Biochemist: The binder covers a partly helical, partly looped surface, rich in acidic side chains, on a Bacillus FtsK gamma domain-containing protein.

The target sequence is: MKKSLTYEEVRDWVMSNPFGDRTMSPIAIKYRYMISYMDAAKFLERLEQDGIVSQWDEVVGSPRTILKTSQSSGNV

The starting antibody Fv is: VH: QVQLQQPGAELVKPGASVKVSCKASGYTFTDLTVYWVKQRPGQGLEWIGRISADTGRTNYNQKFKGKATLTVDKSSSTAYMQLSSLTSEDSAVYYCAIRDLSPLSSSGYWGQGTSVTVSS VL: DIVMTQSQKFMSTSVGDRVSVTCKASQNIGNHVAWYQQKPGQSPKALIYSASTRASGVPDRFTGSGSGTDFTLTISNVQSEDLAEYFCQQKLRYPDTFGAGTKLELK

The predicted pose of the binder on its target:
């Protein structure tokens, strides 16, 4: 049975730093999970509230910075 | 036309509480995040916290935990900030500001501010 | 907390001049900076988001630049209505923090 997308699934993916540059946008989430832009934006709002991504800068198309990753930035 | 309406002034006694309103009109309220900012002469601007209008979820500046409590009333499209145990340090202008999640909105409006004066 | 430092409290200029207001972050904040204008008795007005993106309705004589820790708001062809206080704000993470402000005065 297919489950609804959970915040924890999105959080875990974002924290994996999937593009390697510590960026995340609503469009990236939208296409990763095939959800609406507003649903992707709401996931980012919750990630912001949890301190995982930077605030939206109120610039259309600007990405968030990933502030917390599942892998430390101290080891290459 | 979009507006953020705050009361102009509040005069309160030390030790009391005050609840400052911020009424949003011309918005879809549940798409908003409401921010609160304190300004004292010579002290600049201090971020107090934010609240999601749809969920009521909050984040506070650690400095204001226990001082400020943020709430929303969806039925009146109004955000509130309550300041407790007032002292002269709380005398300031308090702004509400909004961020509209809608991608079609160019937001960033600030209310005109509420001057809170704490005096004995 | 991220400290935002505006080292100049006052700046004097003349109409038609070019002036630059600076802001330094205590750590790398990428481009997560906004600039505000505040005139006496008024609420702050946004000028710049994302270090360099002009807010709607802001004249193009206002430009923002910089990234990382060093940021600049430049006003070219200063007008008399630009007499105001200017603040930078970091928006990388909570709590937001503001510079102490730079007051622009006309000679």
């Amino acid at each position: 049975m297919k489950k609804s997308l959970t915040y924890e699934e999105v959080r875990d993916w974002v924290m994996s730093n999937p593009f390697g540059d510590r960026t995340m946008s609503p469009i990236a989430i939208k296409y990763r999970y095939m959800i609406s832009y507003m649903d992707a934006a709401k996931f980012l709002e919750r990630l912001e509230q949890d301190g995982i991504v930077s605030q939206w800068d109120e610039v259309v198309g600007s990405p968030r910075t990933i502030l917390k990753t599942s892998q430390s930035s101290g080891n290459v | 036309q979009v507006q953020l309406q705050q009361p102009g002034a509040e005069l309160v006694k030390p030790g009391a509480s005050v609840k400052v309103s911020c009424k949003a009109s011309g918005y879809t309220f549940t798409d908003l995040t409401v921010y609160w900012v304190k300004q004292r002469p010579g002290q600049g601007l201090e971020w107090i916290g934010r609240i999601s209008a749809d969920t009521g979820r909050t984040n506070y500046n650690q400095k204001f935990k226990g001082k400020a409590t943020l709430t929303v009333d969806k039925s009146s499209s109004t955000a509130y900030m309550q300041l407790s145990s007032l002292t002269s340090e709380d005398s300031a202008v308090y702004y509400c500001a909004i961020r509209d999640l809608s991608p079609l909105s160019s937001s960033g409006y600030w209310g005109q501010g509420t001057s809170v004066t704490v005096s004995s | 907390d991220i400290v935002m430092t505006q080292s100049q409290k006052f700046m004097s200029t003349s109409v038609g001049d070019r002036v630059s207001v600076t802001c330094k972050a205590s750590q790398n904040i990428g481009n997560h900076v906004a600039w505000y204008q505040q005139k006496p008795g008024q609420s702050p007005k946004a000028l710049i988001y994302s270090a360099s993106t002009r807010a709607s309705g802001v004249p193009d004589r206002f430009t923002g630049s910089g990234s990382g820790t060093d940021f600049t708001l430049t006003i070219s062809n200063v007008q008399s209505e630009d007499l105001a206080e200017y603040f930078c704000q970091q928006k990388l993470r909570y709590p937001d923090t503001f510079g102490a402000g730079t007051k622009l005065e006309l000679k």

How do they meet?

Structural biologist: Every structure and binding effect here is predicted by a model, and none is measured. Numbering is sequential along each chain. HC and LC mark the binder's heavy and light chains, and residues without a prefix are the target's. Initially, CDR-H2 sits by Q49, CDR-H3 reaches from Y37 to E58, and the LC lies mainly along the loops from Q55 to L67.

Biochemist: What happens with HC D31→Y, HC S52→T and HC R99→N, one swap in each heavy CDR?

Structural biologist: The predicted effect is strongly negative. Originally, HC D31 grazes M38, HC S52 hydrogen-bonds to Q49, and HC R99 forms salt bridges with E45 and E48 while resting against W56 and E58. The mutant cannot be placed reliably, and no swap can be singled out.

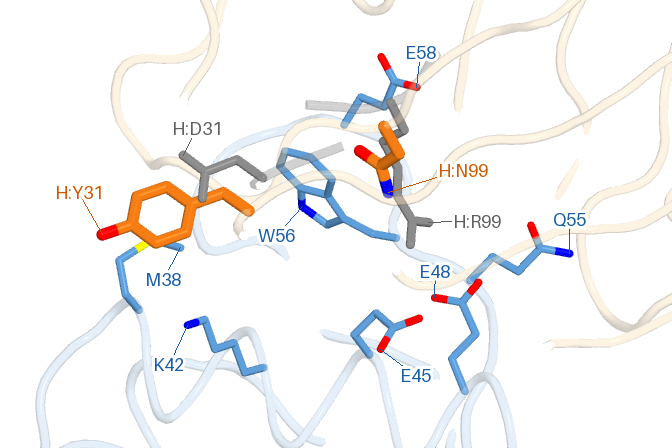
HC R99→N and HC D31→Y are shown near M38, E45, E48 and W56, with old side chains gray, new ones orange and target residues blue. Here and below, any dashes link polar atoms that lie close in one sampled model; the text goes by what most predictions agree on, which may be fewer bonds.

Biochemist: And HC R99→F alone?

Structural biologist: Predicted binding is far weaker, with no trustworthy pose. Phenylalanine offers bulk but cannot pair with E45 or E48, which suggests that this acidic patch needs more than packing.

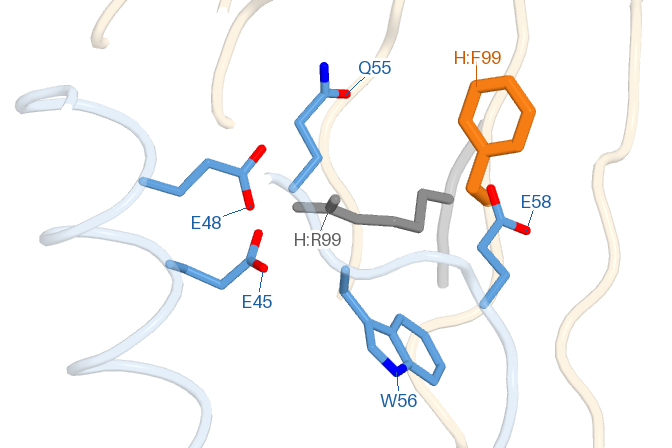
HC R99→F is laid onto the earlier design's pose beside E45, E48, W56 and E58.

Biochemist: What about HC Y35→S in CDR-H1 with HC S102→E in CDR-H3?

Structural biologist: The modelled interface improves, and this becomes the working design. HC S102 has no stable partner, whereas the glutamate lies against P26, Y37 and W56 and hydrogen-bonds to Y37, W56 and the G61 backbone. HC 35 gives up only faint contact with E48 and Q55. The longer reach of a hydrogen-bond acceptor plausibly explains the gain, though neither swap is tested alone.

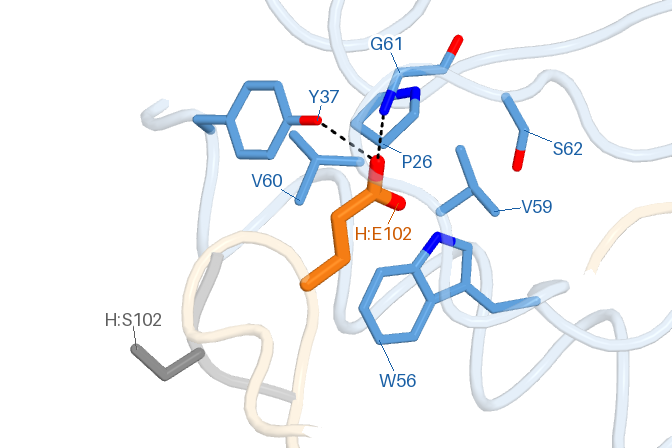
HC S102→E appears with P26, Y37, W56 and G61, with the old binder laid onto the new pose.

Biochemist: From there, how do HC R57→N in CDR-H2 and HC R99→T fare?

Structural biologist: They are predicted to weaken binding greatly. HC R57 normally bonds to Q49 and pairs with D50, although it sits near the like-charged R46. Removing both arginines probably costs attraction to the target's acids, but the mutant's placement is too uncertain to show new contacts.

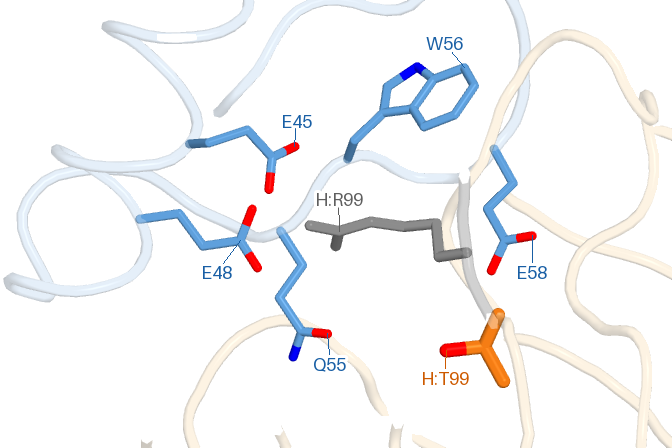
HC R99→T is superimposed on the earlier design's pose near E45, E48 and W56.

Biochemist: Suppose the only swap is HC R99→V?

Structural biologist: That is predicted to be highly deleterious, and no dependable pose emerges. Short, branched and uncharged, valine presumably replaces neither the salt bridges nor the reach toward W56 and E58.

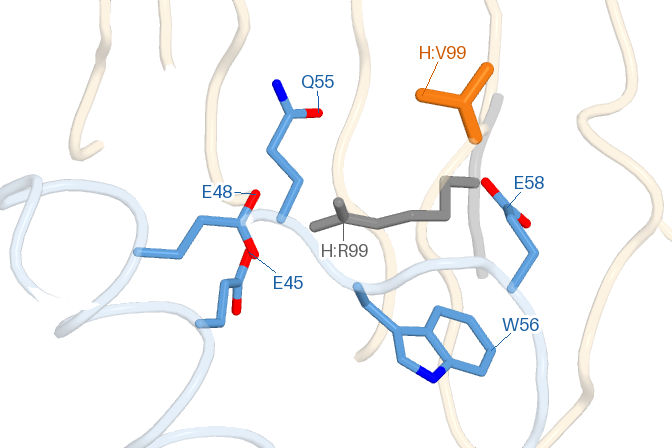
HC R99→V is drawn with E45, E48, W56 and E58.

Biochemist: What does LC Y49→G do in the framework?

Structural biologist: Its predicted effect is negative. The tyrosine rests against E58, while glycine holds no lasting contact. HC S107 picks up packing against E58, but HC E102 lets go of P26 and W56. The ring may help seat the target loop for the neighbouring CDR-H3.

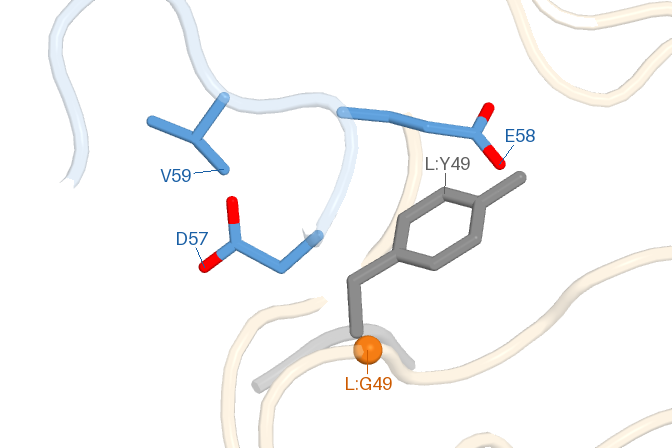
LC Y49→G is shown beside D57, E58 and V59.

Biochemist: And LC Y94→H in CDR-L3?

Structural biologist: Predicted binding is weaker. Histidine keeps the packing against Q55 but loses tyrosine's hydrogen bond and packing with E48, probably because it is shorter. A new bond from LC Y49 to E58 apparently does not compensate.

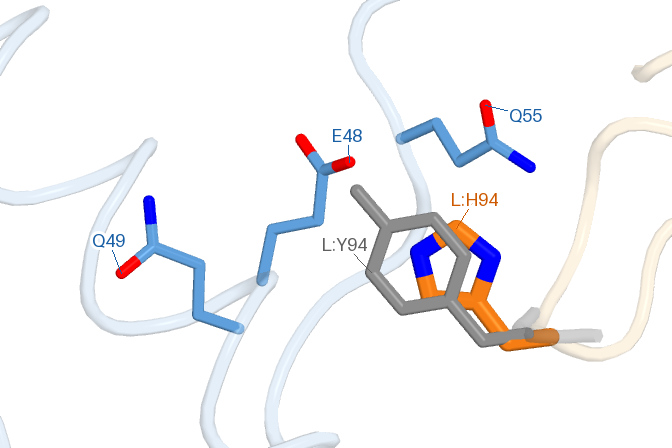
LC Y94→H appears with E48, Q49 and Q55.

Biochemist: How about HC S105→Y in CDR-H3, LC S50→Q in CDR-L2 and LC R93→Q in CDR-L3?

Structural biologist: The combination is predicted to be neutral, so it is not kept. LC 50 trades a hydrogen bond to D57 for packing against D57 and V59, perhaps an even exchange. Before and after, HC 105 only skims W56, as LC 93 does Q55 and L67.

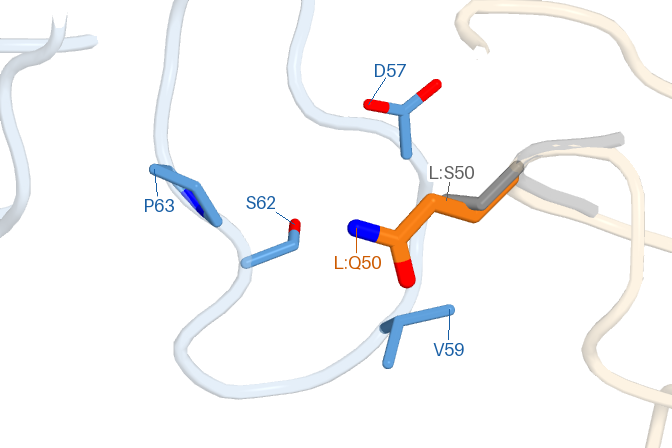
LC S50→Q is drawn near D57, V59, S62 and P63.

Biochemist: What follows from HC E102→R with LC H32→R in CDR-L1?

Structural biologist: The modelled interface deteriorates sharply. HC R102 merely brushes M38, abandoning the network with Y37, W56 and G61, likely because arginine cannot accept hydrogen bonds as glutamate does. LC R32 replaces histidine's hydrogen bonds to D57 and T65 with a D57 salt bridge and bonds to S54 and the P63 backbone. Either swap could contribute.

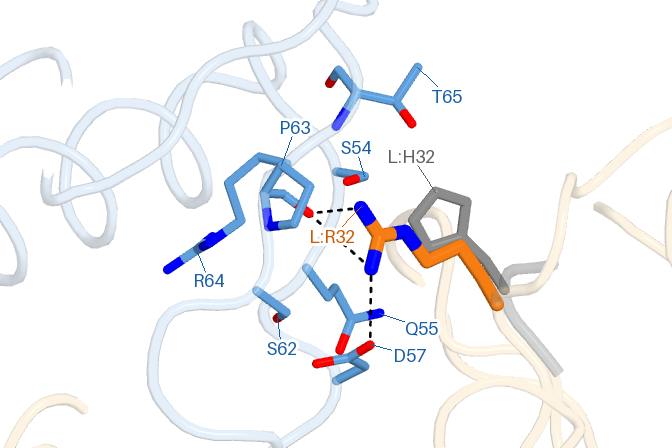
LC H32→R is shown among S54, D57, P63 and T65.

Biochemist: And LC D96→G in CDR-L3?

Structural biologist: It is predicted to strengthen binding and joins the working design. The aspartate's hydrogen bond to Q55 disappears, but LC K91 gains a backbone-to-backbone bond with that residue, HC E102 meets V60, and LC Y49 meets D57. Removing a negative side chain may let the binder settle better against an acidic surface.

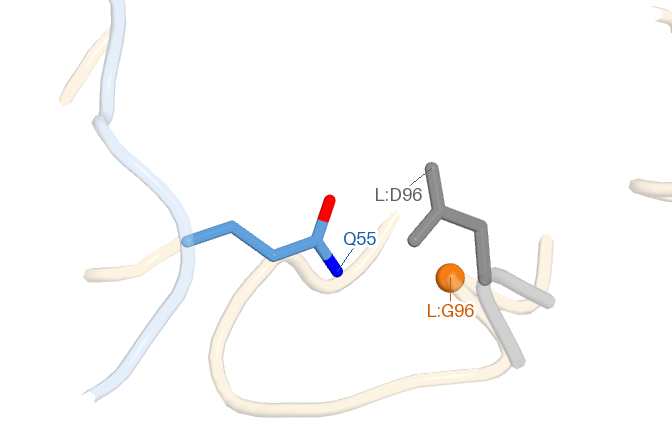
LC D96→G appears beside Q55.

Biochemist: What about HC R99→Y, LC Y49→T and LC S50→R together?

Structural biologist: Predicted binding is much weaker. HC Y99 retains W56 but has no salt bridges to E45 and E48. LC T49 exchanges packing against D57 and E58 for a bond to the D57 backbone, and LC R50 gains a salt bridge with D57. Given the earlier single swaps, losing HC R99 is a likely cause.

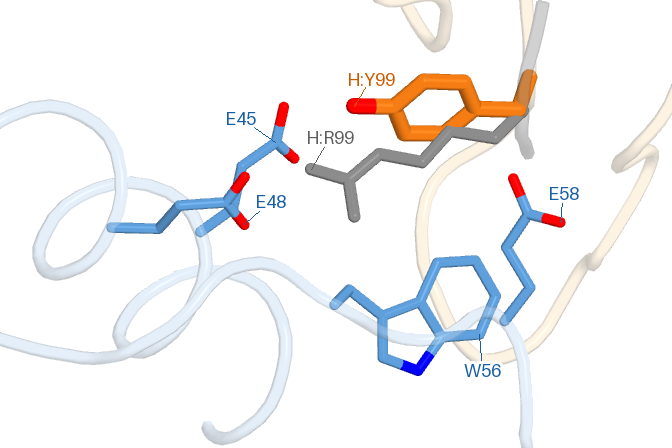
HC R99→Y is drawn with E45, E48, W56 and E58.

Biochemist: How does HC R99→K compare?

Structural biologist: The predicted effect is large and negative. Lysine still pairs with E45 and E48 and touches W56, but the E58 packing goes, HC L101 loses A41, and HC E102 loses Y37. Charge alone seems insufficient; arginine's broad, flat guanidinium group may also position the loop.

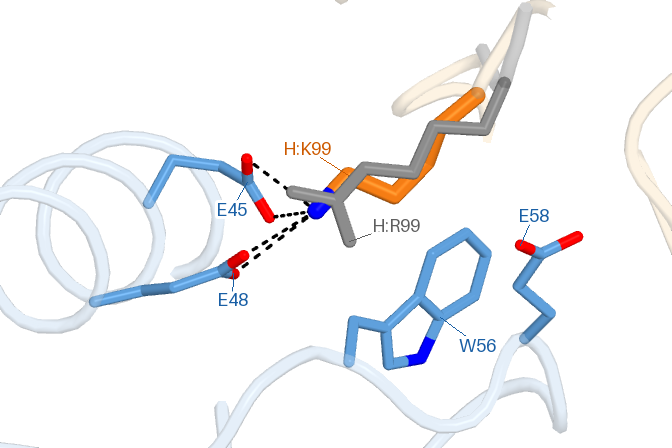
HC R99→K is shown against E45, E48, W56 and E58.

Biochemist: And HC N59→R in CDR-H2 with HC S105→H?

Structural biologist: This mutant is predicted to be strongly deleterious. HC 59 bonds to the Q49 backbone either way, and HC 105 goes from grazing W56 to lying against V60. These contacts do not explain the drop.

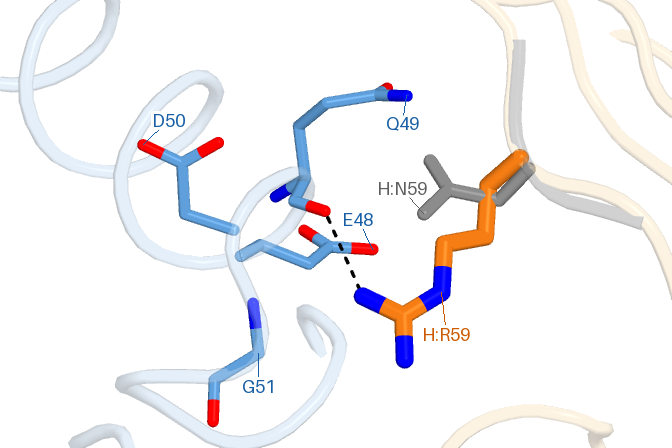
HC N59→R appears near E48, Q49, D50 and G51.

Biochemist: What if HC P103→A in CDR-H3 accompanies LC H32→R?

Structural biologist: The modelled interface deteriorates greatly. Alanine loses proline's packing against Y37 and V60, and the adjacent HC E102 loses those partners too. LC R32 bonds to T65 and the P63 backbone and pairs with D57, but lacks histidine's packing against S54 and D57. Proline's rigidity may brace CDR-H3, although the effects of the swaps cannot be separated.

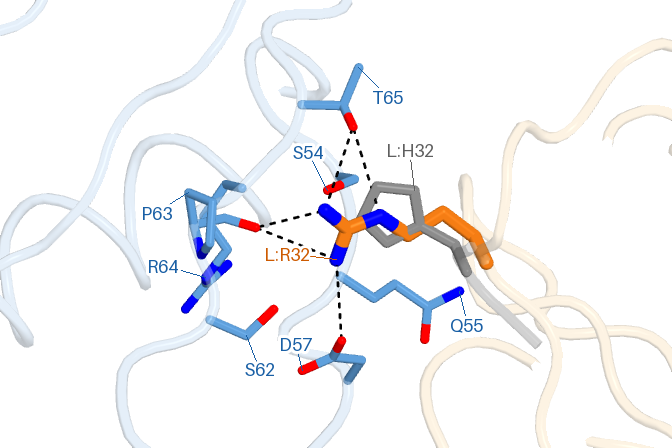
LC H32→R is drawn beside S54, D57, P63 and T65.

Biochemist: What comes of HC L101→R and HC S107→G in CDR-H3, plus LC Y49→F?

Structural biologist: The predicted effect is positive, and all three enter the working design. HC R101 keeps leucine's packing against M38, K42 and E45, though not A41, and takes over the E45 salt bridge from HC R99. That pairing may outweigh its closeness to the positive K42, but no swap is isolated. LC F49 still lies against D57 and E58, and HC 107 remains at the fringe of E58.

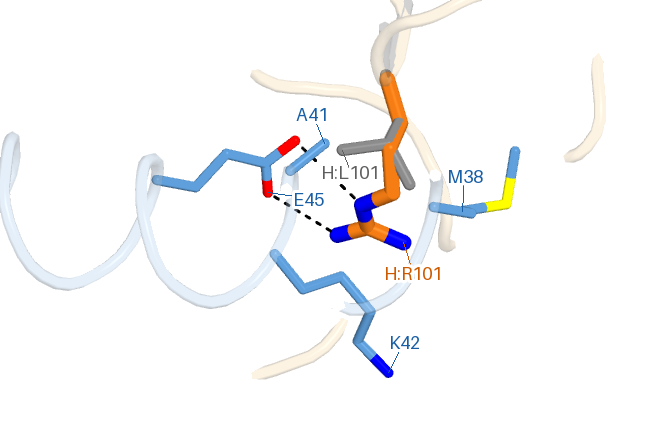
HC L101→R is shown with M38, A41, K42 and E45.

Biochemist: And HC G108→S in CDR-H3 with LC L92→F in CDR-L3?

Structural biologist: Predicted binding is essentially unchanged, so the working design stands. Phenylalanine covers T65 and L67 as leucine does and adds V76, while HC 108 hardly reaches E58 in either form. V76 ends the target chain and may be too mobile to offer much.

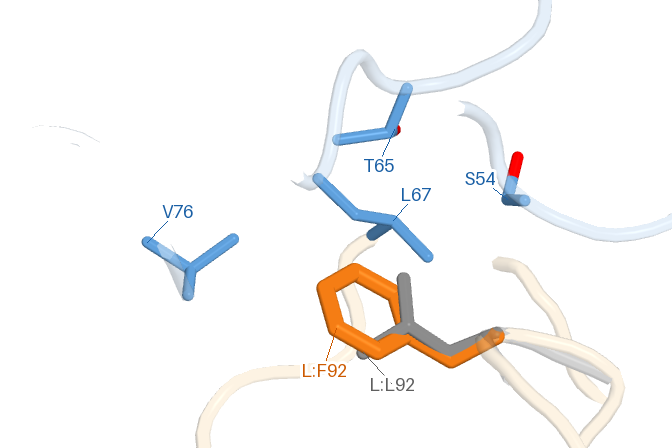
LC L92→F appears with S54, T65, L67 and V76.

Biochemist: Which design comes out best overall?

Structural biologist: The one carrying HC Y35→S, HC L101→R, HC S102→E, HC S107→G, LC Y49→F and LC D96→G. Its predicted binding is far stronger than the starting design's, and its interface is modelled with confidence.

Its sequence is: VH: QVQLQQPGAELVKPGASVKVSCKASGYTFTDLTVSWVKQRPGQGLEWIGRISADTGRTNYNQKFKGKATLTVDKSSSTAYMQLSSLTSEDSAVYYCAIRDREPLSSGGYWGQGTSVTVSS VL: DIVMTQSQKFMSTSVGDRVSVTCKASQNIGNHVAWYQQKPGQSPKALIFSASTRASGVPDRFTGSGSGTDFTLTISNVQSEDLAEYFCQQKLRYPGTFGAGTKLELK

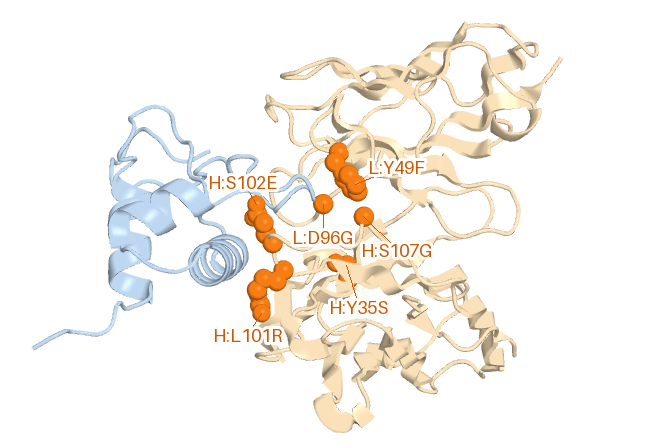
The whole final complex shows the target in pale blue and the binder in pale orange, with side chains that differ from the start as orange spheres.

Biochemist: So what does this target want from a binder?

Structural biologist: The predictions favor a CDR-H3 anchored by arginine at HC 99, pairing with E48 and lying against W56 and E58. With less certainty, because the evidence comes from combined swaps, they favor arginine at HC 101 for E45, glutamate at HC 102 for Y37, W56 and G61, proline at HC 103 against Y37, and histidine at LC 32 by T65.

Elsewhere on the LC, they prefer an aromatic ring at 49 against D57 and E58, tyrosine at 94 to reach E48, and glycine over aspartate at 96 beside Q55. They argue against replacing HC R99, even with lysine, stripping the ring from LC 49, or shortening LC Y94. Positive charge is no general remedy on this acidic surface: the mutants that bring arginine to LC 32, LC 50, HC 59 or HC 102, always alongside other swaps, are all predicted to bind far more weakly.